A tyrosine on one strand of the target offers both an aromatic face for packing and a hydroxyl for hydrogen bonding. It lies beside a largely nonpolar stretch of sheet, bordered by loops and helices. The target is a VRR-NUC domain-containing protein from a marine sediment metagenome, possibly just one domain of it, and the binder is a helical minibinder of 65 residues.

Target sequence: MKESDLKKTVKDYLQIGMNQGKWYYDRLNSGYAFVGTPQHPRRIKLCREGTSDFMVIMGVPVIDQWDNEAPIHRGCLVRLIFLELKSEKGKQRQEQEWFQKDVEEQGAEYFIIHSIEELQEILG

Starting binder: DRRRRKLVRFFRDFAEADGVDPRLFDLLYEIVMNQLKEQKNNELMREVERAFEAFRAREKERARQ

Structure prediction before any mutation:
Amino acid sequence: MKESDLKKTVKDYLQIGMNQGKWYYDRLNSGYAFVGTPQHPRRIKLCREGTSDFMVIMGVPVIDQWDNEAPIHRGCLVRLIFLELKSEKGKQRQEQEWFQKDVEEQGAEYFIIHSIEELQEILG
Amino acid sequence: DRRRRKLVRFFRDFAEADGVDPRLFDLLYEIVMNQLKEQKNNELMREVERAFEAFRAREKERARQ
Repeated sequence: MKESDLKKTVKDYLQIGMNQGKWYYDRLNSGYAFVGTPQHPRRIKLCREGTSDFMVIMGVPVIDQWDNEAPIHRGCLVRLIFLELKSEKGKQRQEQEWFQKDVEEQGAEYFIIHSIEELQEILG
Repeated sequence: DRRRRKLVRFFRDFAEADGVDPRLFDLLYEIVMNQLKEQKNNELMREVERAFEAFRAREKERARQ
């Protein structure tokens, strides 16, 4: 199936990058009910219906801005990225839309990808 | 086990970085602990908890000064 072929290709690509130290990735299982830890209850359940197929965590060094007379601050951007894989004709389900809204409200990124080329554009 | 050590390394690096969004880091903590709990990795869970508490302590001190 085309979606299953894409998942395999994406998994292999993400694994190569993780071996190179570029990011951490994992597959996300749906169907588990998890509401966080006792110390830090969360509104987002990462094993809920609609959870994306993959998660990627990467750091991007913040380059100082130079266009003014002094550098602005340095830091490390954290990107938490959720990836939903769809075949060329695949569409997002309502539960996936709700998951997207929830994670984006928390500062994470969410993408629907139909090809490895789209993923490469997102991750660089 | 090697995979989980990579995850914890990313977490600790982010805990020490400047400018990390506390809400995003809270979400990251939840994700990391969930993955370590699924693998019953108590040693790494304690490492993550220490890094998180240190992050929260620095956040609290920054807000008060």

Every structure and binding effect described here is a computational prediction, not a measurement. In the starting model, the binder's first helix lies against that tyrosine, target Tyr24, while its second crosses target Ile57, Val78 and Leu80. Each trial modifies the running best, which is initially the starting design.

Trial 1 is L27H, which is predicted to make the binder bind much worse. Binder Leu27, in the second helix, rests against target Leu80 and Gln106, whereas the variant has no reliable pose. A polar imidazole is probably a poor substitute for leucine beside the hydrocarbon of Leu80.

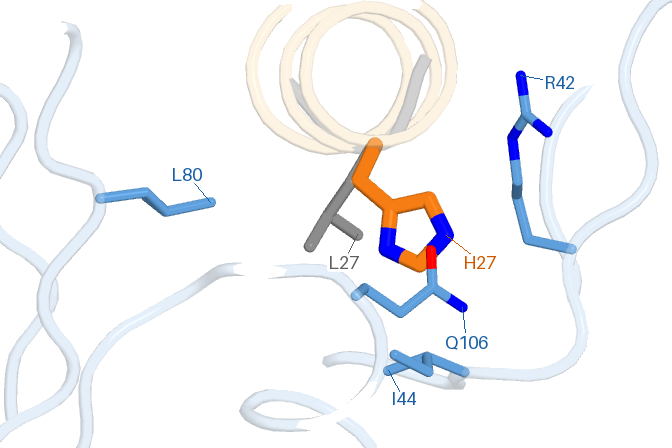
L27H is laid onto the earlier design's pose near target Ile44, Leu80 and Gln106, with the old side chain gray, the new one orange and target residues blue. Dashes in these pictures mark polar contacts in a single prediction; a bond that most other predictions lack is treated as absent in the text.

With K6R/L7A/E30A/F52L installed in trial 2, the binder is expected to be far inferior. Binder Lys6 hydrogen-bonds to the backbone of target Met18, and Leu7 leans on target Tyr24. Binder Glu30 only grazes the target, and Phe52 makes no lasting contact. The variant cannot be placed with confidence. Shortening Leu7 may uncover the tyrosine, but the replacements cannot be judged separately.

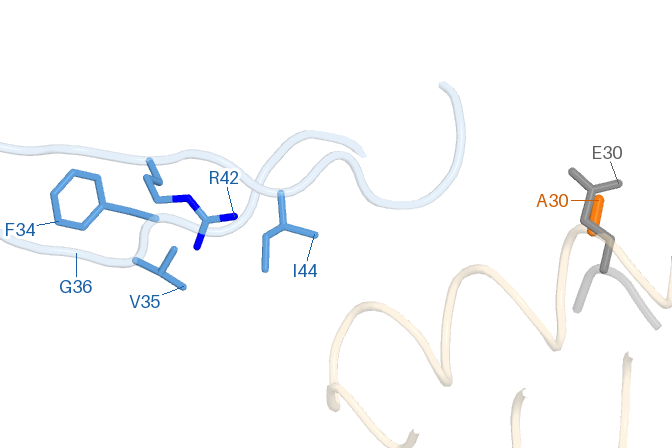
E30A is shown with target Phe34, Val35, Gly36, Arg42 and Ile44.

In trial 3, the K6Y/V20A/R23K/L24G variant has poorer predicted recognition of the target, and its pose is uncertain. Binder Val20 and Leu24 share target Val78, with Leu24 also reaching Leu80 and Ala108, while Arg23 skims target Glu105 and Gln106. Alanine and glycine remove nonpolar surface, and glycine tends to loosen a helix. Either could contribute, as could losing the hydrogen bond from binder Lys6.

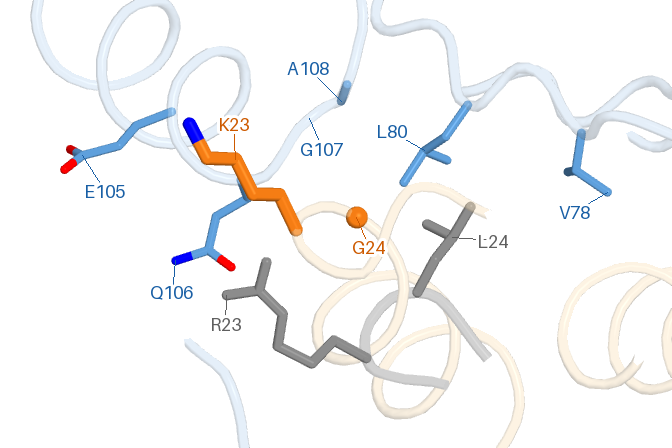
L24G and R23K are shown with target Val78, Leu80, Gln106 and Ala108.

Trial 4 tests L7F alone, and predicted binding drops sharply. Binder Leu7 sits against target Tyr24, and an aromatic partner for that ring might seem attractive, yet no dependable pose emerges. The likely lesson concerns shape: a broad, rigid ring may not fit where a branched aliphatic side chain does.

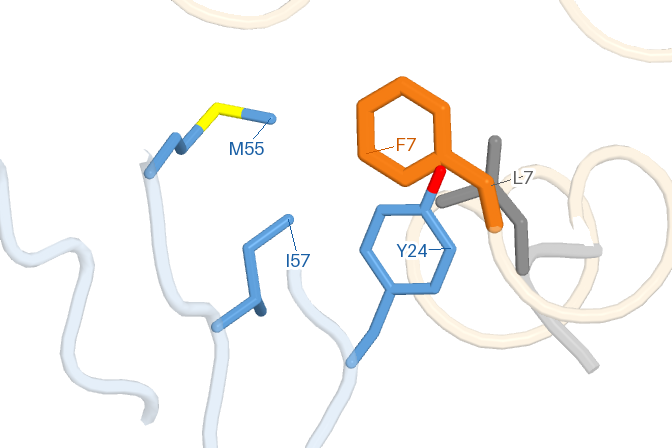
L7F is shown with target Tyr24, Met55 and Ile57.

Trial 5 assesses R4F/F14L/L24F/L28V, which falls far short of the running best in the prediction. Binder Arg4 is peripheral, but Phe14 covers a patch including target Ile57 and Val78, Leu24 meets target Val78 and Leu80, and Leu28 meets target Ile57. Those three positions stay hydrophobic, yet the model finds no convincing placement. Nonpolar character alone is apparently not enough when sizes and shapes change.

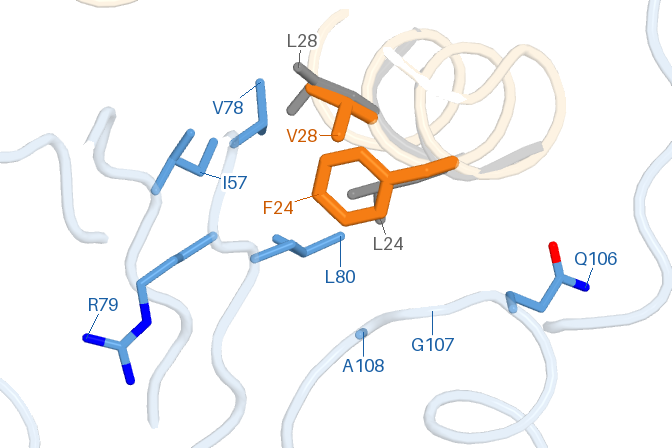
L24F and L28V are laid onto the earlier design's pose beside target Ile57, Val78 and Leu80.

In trial 6, R3K/R4Q/L7Q/I31K makes computed binding much worse and leaves the pose unresolved. Binder Arg3 lies on target Tyr24, hydrogen-bonds to the Tyr25 backbone and forms a salt bridge with Asp26. Binder Ile31 nestles among target Leu46, Met55 and Leu80. Lysine keeps the charge at position 3, so the polar groups brought into the nonpolar contacts at 7 and 31 are the likelier suspects.

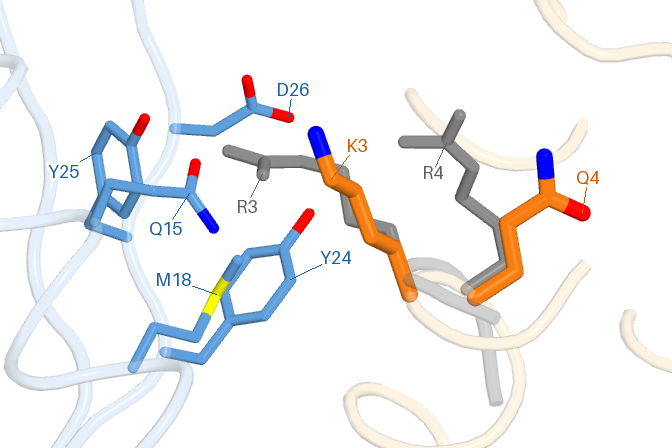
R3K and R4Q are laid onto the earlier design's pose near target Tyr24, Tyr25 and Asp26.

With D18Q installed in trial 7, the binder is predicted to be about equivalent. Binder Asp18, in the loop between the first two helices, brushes target Arg74, Gly75 and Cys76, and glutamine does the same. Its negative charge seems to matter little despite the nearby arginine. The replacement is not kept.

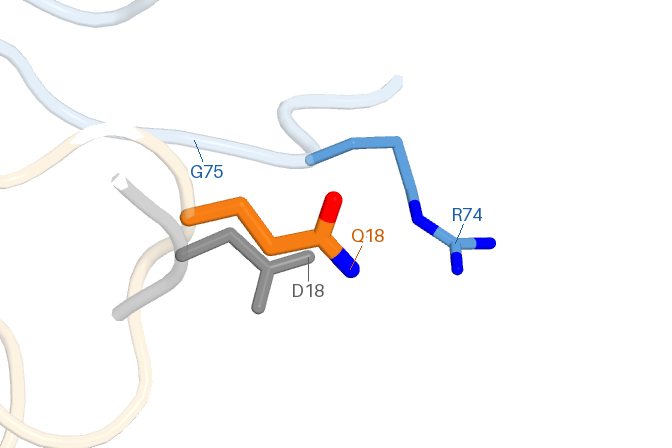
D18Q is shown with target Arg74 and Gly75.

In the Y29F variant of trial 8, modelled recognition is intact. Neither ring at this second-helix position holds on to the target, so the hydroxyl appears dispensable. Binder Ile31 picks up a contact with target Phe82 without evident benefit, and the starting design remains the running best.

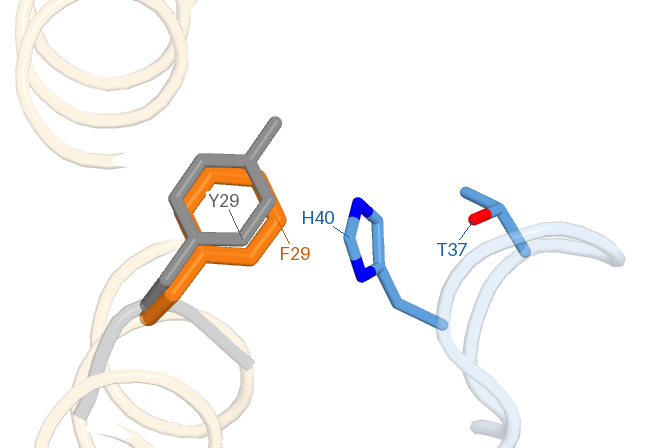
Y29F is shown with target Thr37 and His40.

Trial 9 introduces F10I, and predicted binding goes up. In the first helix, binder Phe10 touches target Trp23 and Tyr24, while isoleucine keeps only Tyr24. Binder Phe14 also loses target Met58. In exchange, binder Leu24 gains a backbone hydrogen bond with target Gln106 and contact with Gly107, and Leu27 reaches target Val103. The smaller side chain may let the second helix settle more closely. F10I is carried forward.

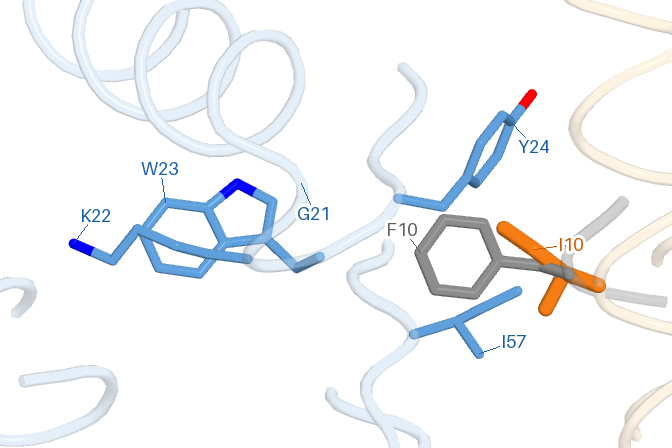
F10I is shown with target Trp23, Tyr24 and Ile57.

Trial 10 assesses R3P, which is modelled to perform like the running best. Proline gives up all of binder Arg3's contacts, with target Gln15, Tyr24, Tyr25 and Asp26. The pose shifts: the binder's Lys6, Asp18 and Val20 lose contacts, while its Leu28 reaches target Leu80, Asn34 meets target Cys47 and Gln35 bonds to the backbone of target Arg27. These gains may offset the losses, so a well-connected residue need not be essential. Arg3 stays.

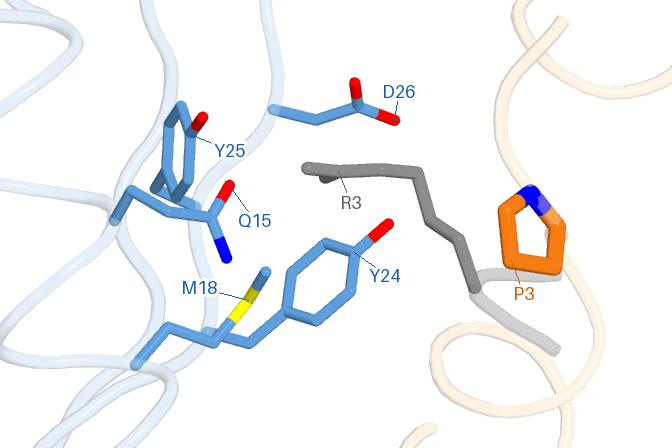
R3P is shown with target Gln15, Tyr24, Tyr25 and Asp26.

In trial 11, Q35H is predicted to make the binder bind worse. At this second-helix position, both glutamine and histidine hydrogen-bond to target Asp26, so the direct contact does not explain the result. Elsewhere, binder Lys6 gains packing on target Met18, but binder Asp18 loses a backbone bond with target Cys76 and Leu24 leaves target Gly107. The stiffer ring may nudge the helices out of place.

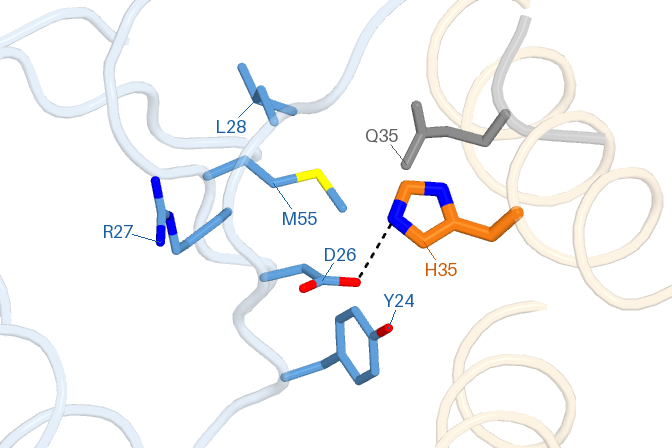
Q35H is shown with target Tyr24, Asp26 and Arg27.

With I31K installed alone in trial 12, the binder is expected to be far inferior. Binder Ile31 now sits among target Met55, Leu80 and Phe82, and the lysine variant has no trustworthy pose. Burying a charge among these nonpolar side chains is probably costly, and this replacement could by itself account for trial 6.

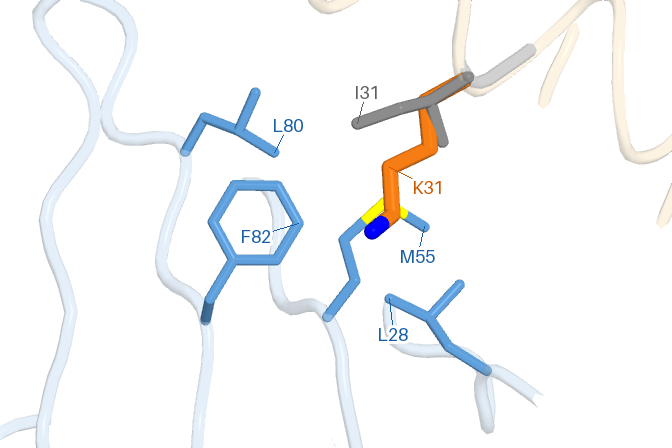
I31K is laid onto the earlier design's pose among target Met55, Leu80 and Phe82.

In the K37E variant of trial 13, computed recognition is better. Binder Lys37, late in the second helix, has no stable target contact, and glutamate merely grazes target Phe34. However, binder Asp26 now forms a salt bridge with target Arg43, and binder Glu30 lies against that arginine and bonds to its backbone, although Val20 leaves target Val78. The charge reversal plausibly suits the target loop carrying Arg42 and Arg43. K37E joins F10I in the running best.

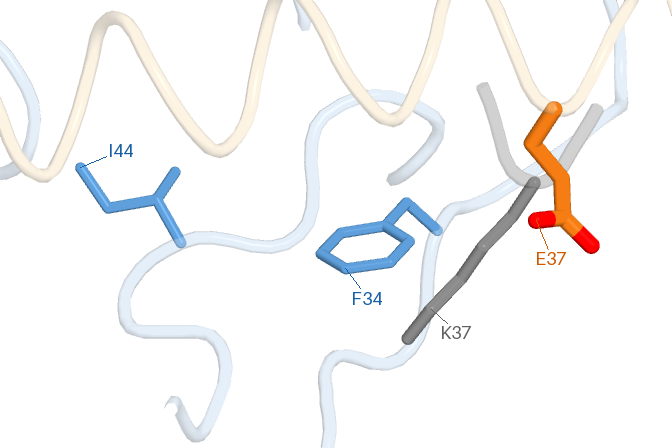
K37E is shown with target Phe34 and Ile44.

Trial 14 tests N34G, and predicted binding falls steeply. Binder Asn34 hydrogen-bonds to the backbone of target Phe34 and packs against both that residue and Leu46. Glycine retains none of this, and the binder's Glu30, Glu38 and Phe52 lose contacts with target Ile44, Tyr32 and His40, respectively. Asparagine seems to secure this end of the interface, and glycine may also weaken the helix.

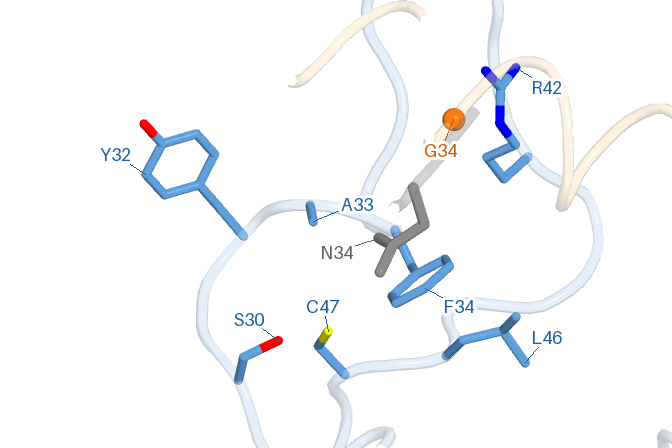
N34G is shown with target Tyr32, Phe34, Arg42 and Leu46.

Trial 15 assesses R3L/R4Y/L7V/F14W, which is predicted to underperform the running best by a wide margin. By now binder Arg3 and Arg4 both form salt bridges with target Asp26, and both are removed. Valine shortens the reach from position 7 to target Tyr24, and tryptophan adds bulk against target Gly59, Cys76 and Val78. With no credible pose, the cause stays open.

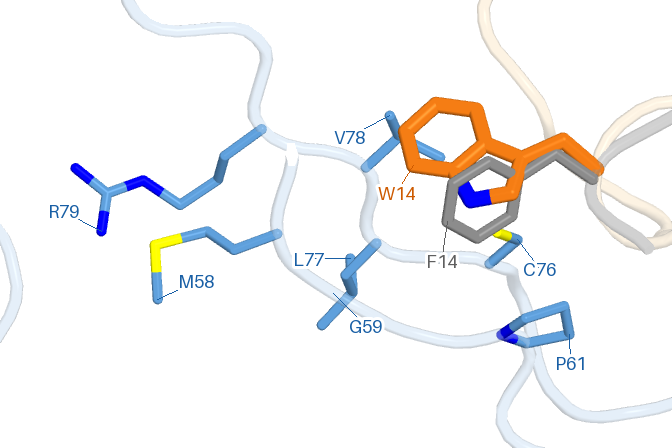
F14W is laid onto the earlier design's pose near target Gly59, Cys76 and Val78.

In trial 16, K6L/D13S/F14A/V20N makes modelled binding much better. Binder Lys6 only skims target Met18, whereas Leu6 rests on target Gly21. Binder Asp13 has no steady partner, but Ser13 lies against target Cys76 and hydrogen-bonds to its backbone, including through its own main chain. Ala14 keeps only target Val78 from the phenylalanine's patch. Binder Val20 hardly reaches target Cys76, while Asn20 bonds to the backbone of Cys76 and Val78 and touches Leu77.

The pose shifts, bringing binder Leu7 onto target Ile57 and Ile10 onto Ile57 and Met58. Binder Arg4 loses its bonds to the target, and binder Asp26 its salt bridge. Removing the large ring may let small polar side chains reach the target strand's backbone, though no single replacement can take the credit. All four are carried forward.

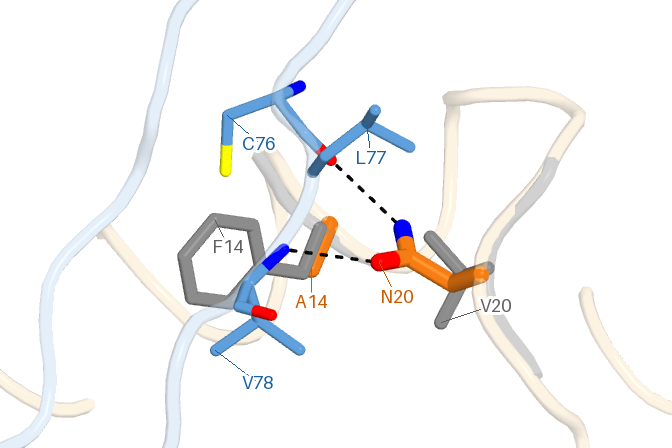
F14A and V20N are shown with target Cys76, Leu77 and Val78, with the old binder laid onto the new pose.

With L6E/A14T/L28Y/E30I installed in trial 17, the binder is predicted to be far inferior. Glu6 abandons target Gly21, and Ile30 trades the salt bridge with target Arg43 for packing on Phe34. Thr14 touches target Cys76 as well as Val78, and Tyr28 keeps the leucine's partners, target Ile57 and Val78. Despite some new contacts elsewhere, binder Leu7 and Ile10 both leave target Ile57, and Arg3 no longer lies on target Tyr24. Added bulk at 14 and 28 may push the first helix away, but neither is tested alone.

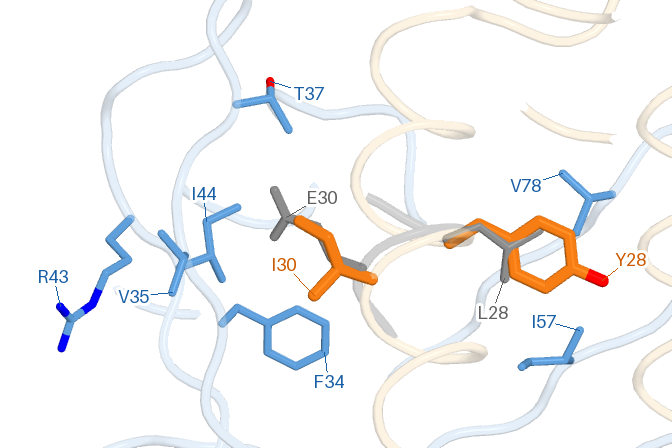
E30I and L28Y are shown with target Phe34, Arg43, Ile57 and Val78.

The overall best is the design from trial 16, carrying K6L/F10I/D13S/F14A/V20N/K37E. It has a confidently modelled interface and is predicted to bind far better than the start.

Final binder: DRRRRLLVRIFRSAAEADGNDPRLFDLLYEIVMNQLEEQKNNELMREVERAFEAFRAREKERARQ

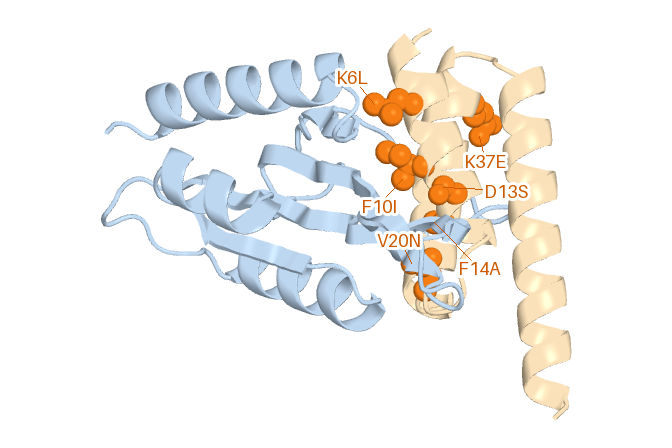
The whole final complex is shown with the target pale blue, the binder pale orange and the side chains that differ from the start as orange spheres.

For this target, the predictions favor an aliphatic center: binder Leu7, Ile10, Leu24, Leu27, Leu28 and Ile31 spread over target Tyr24, Met55, Ile57, Val78 and Leu80. At the strand bearing target Cys76 and Val78, they favor a small residue at binder position 14 with hydrogen-bonding serine and asparagine at 13 and 20, a combination supported only as a set, together with Leu6. Toward the other end, they favor binder Asn34 against target Phe34, Gln35 near target Asp26, and acidic side chains at 30 and 37 near the target's arginine-bearing loop, with the clearer evidence at 37. Binder positions 3, 18 and 29 tolerate the single replacements tried. The models argue against phenylalanine at 7, histidine at 27 or 35, a buried charge at 31 and glycine at 34.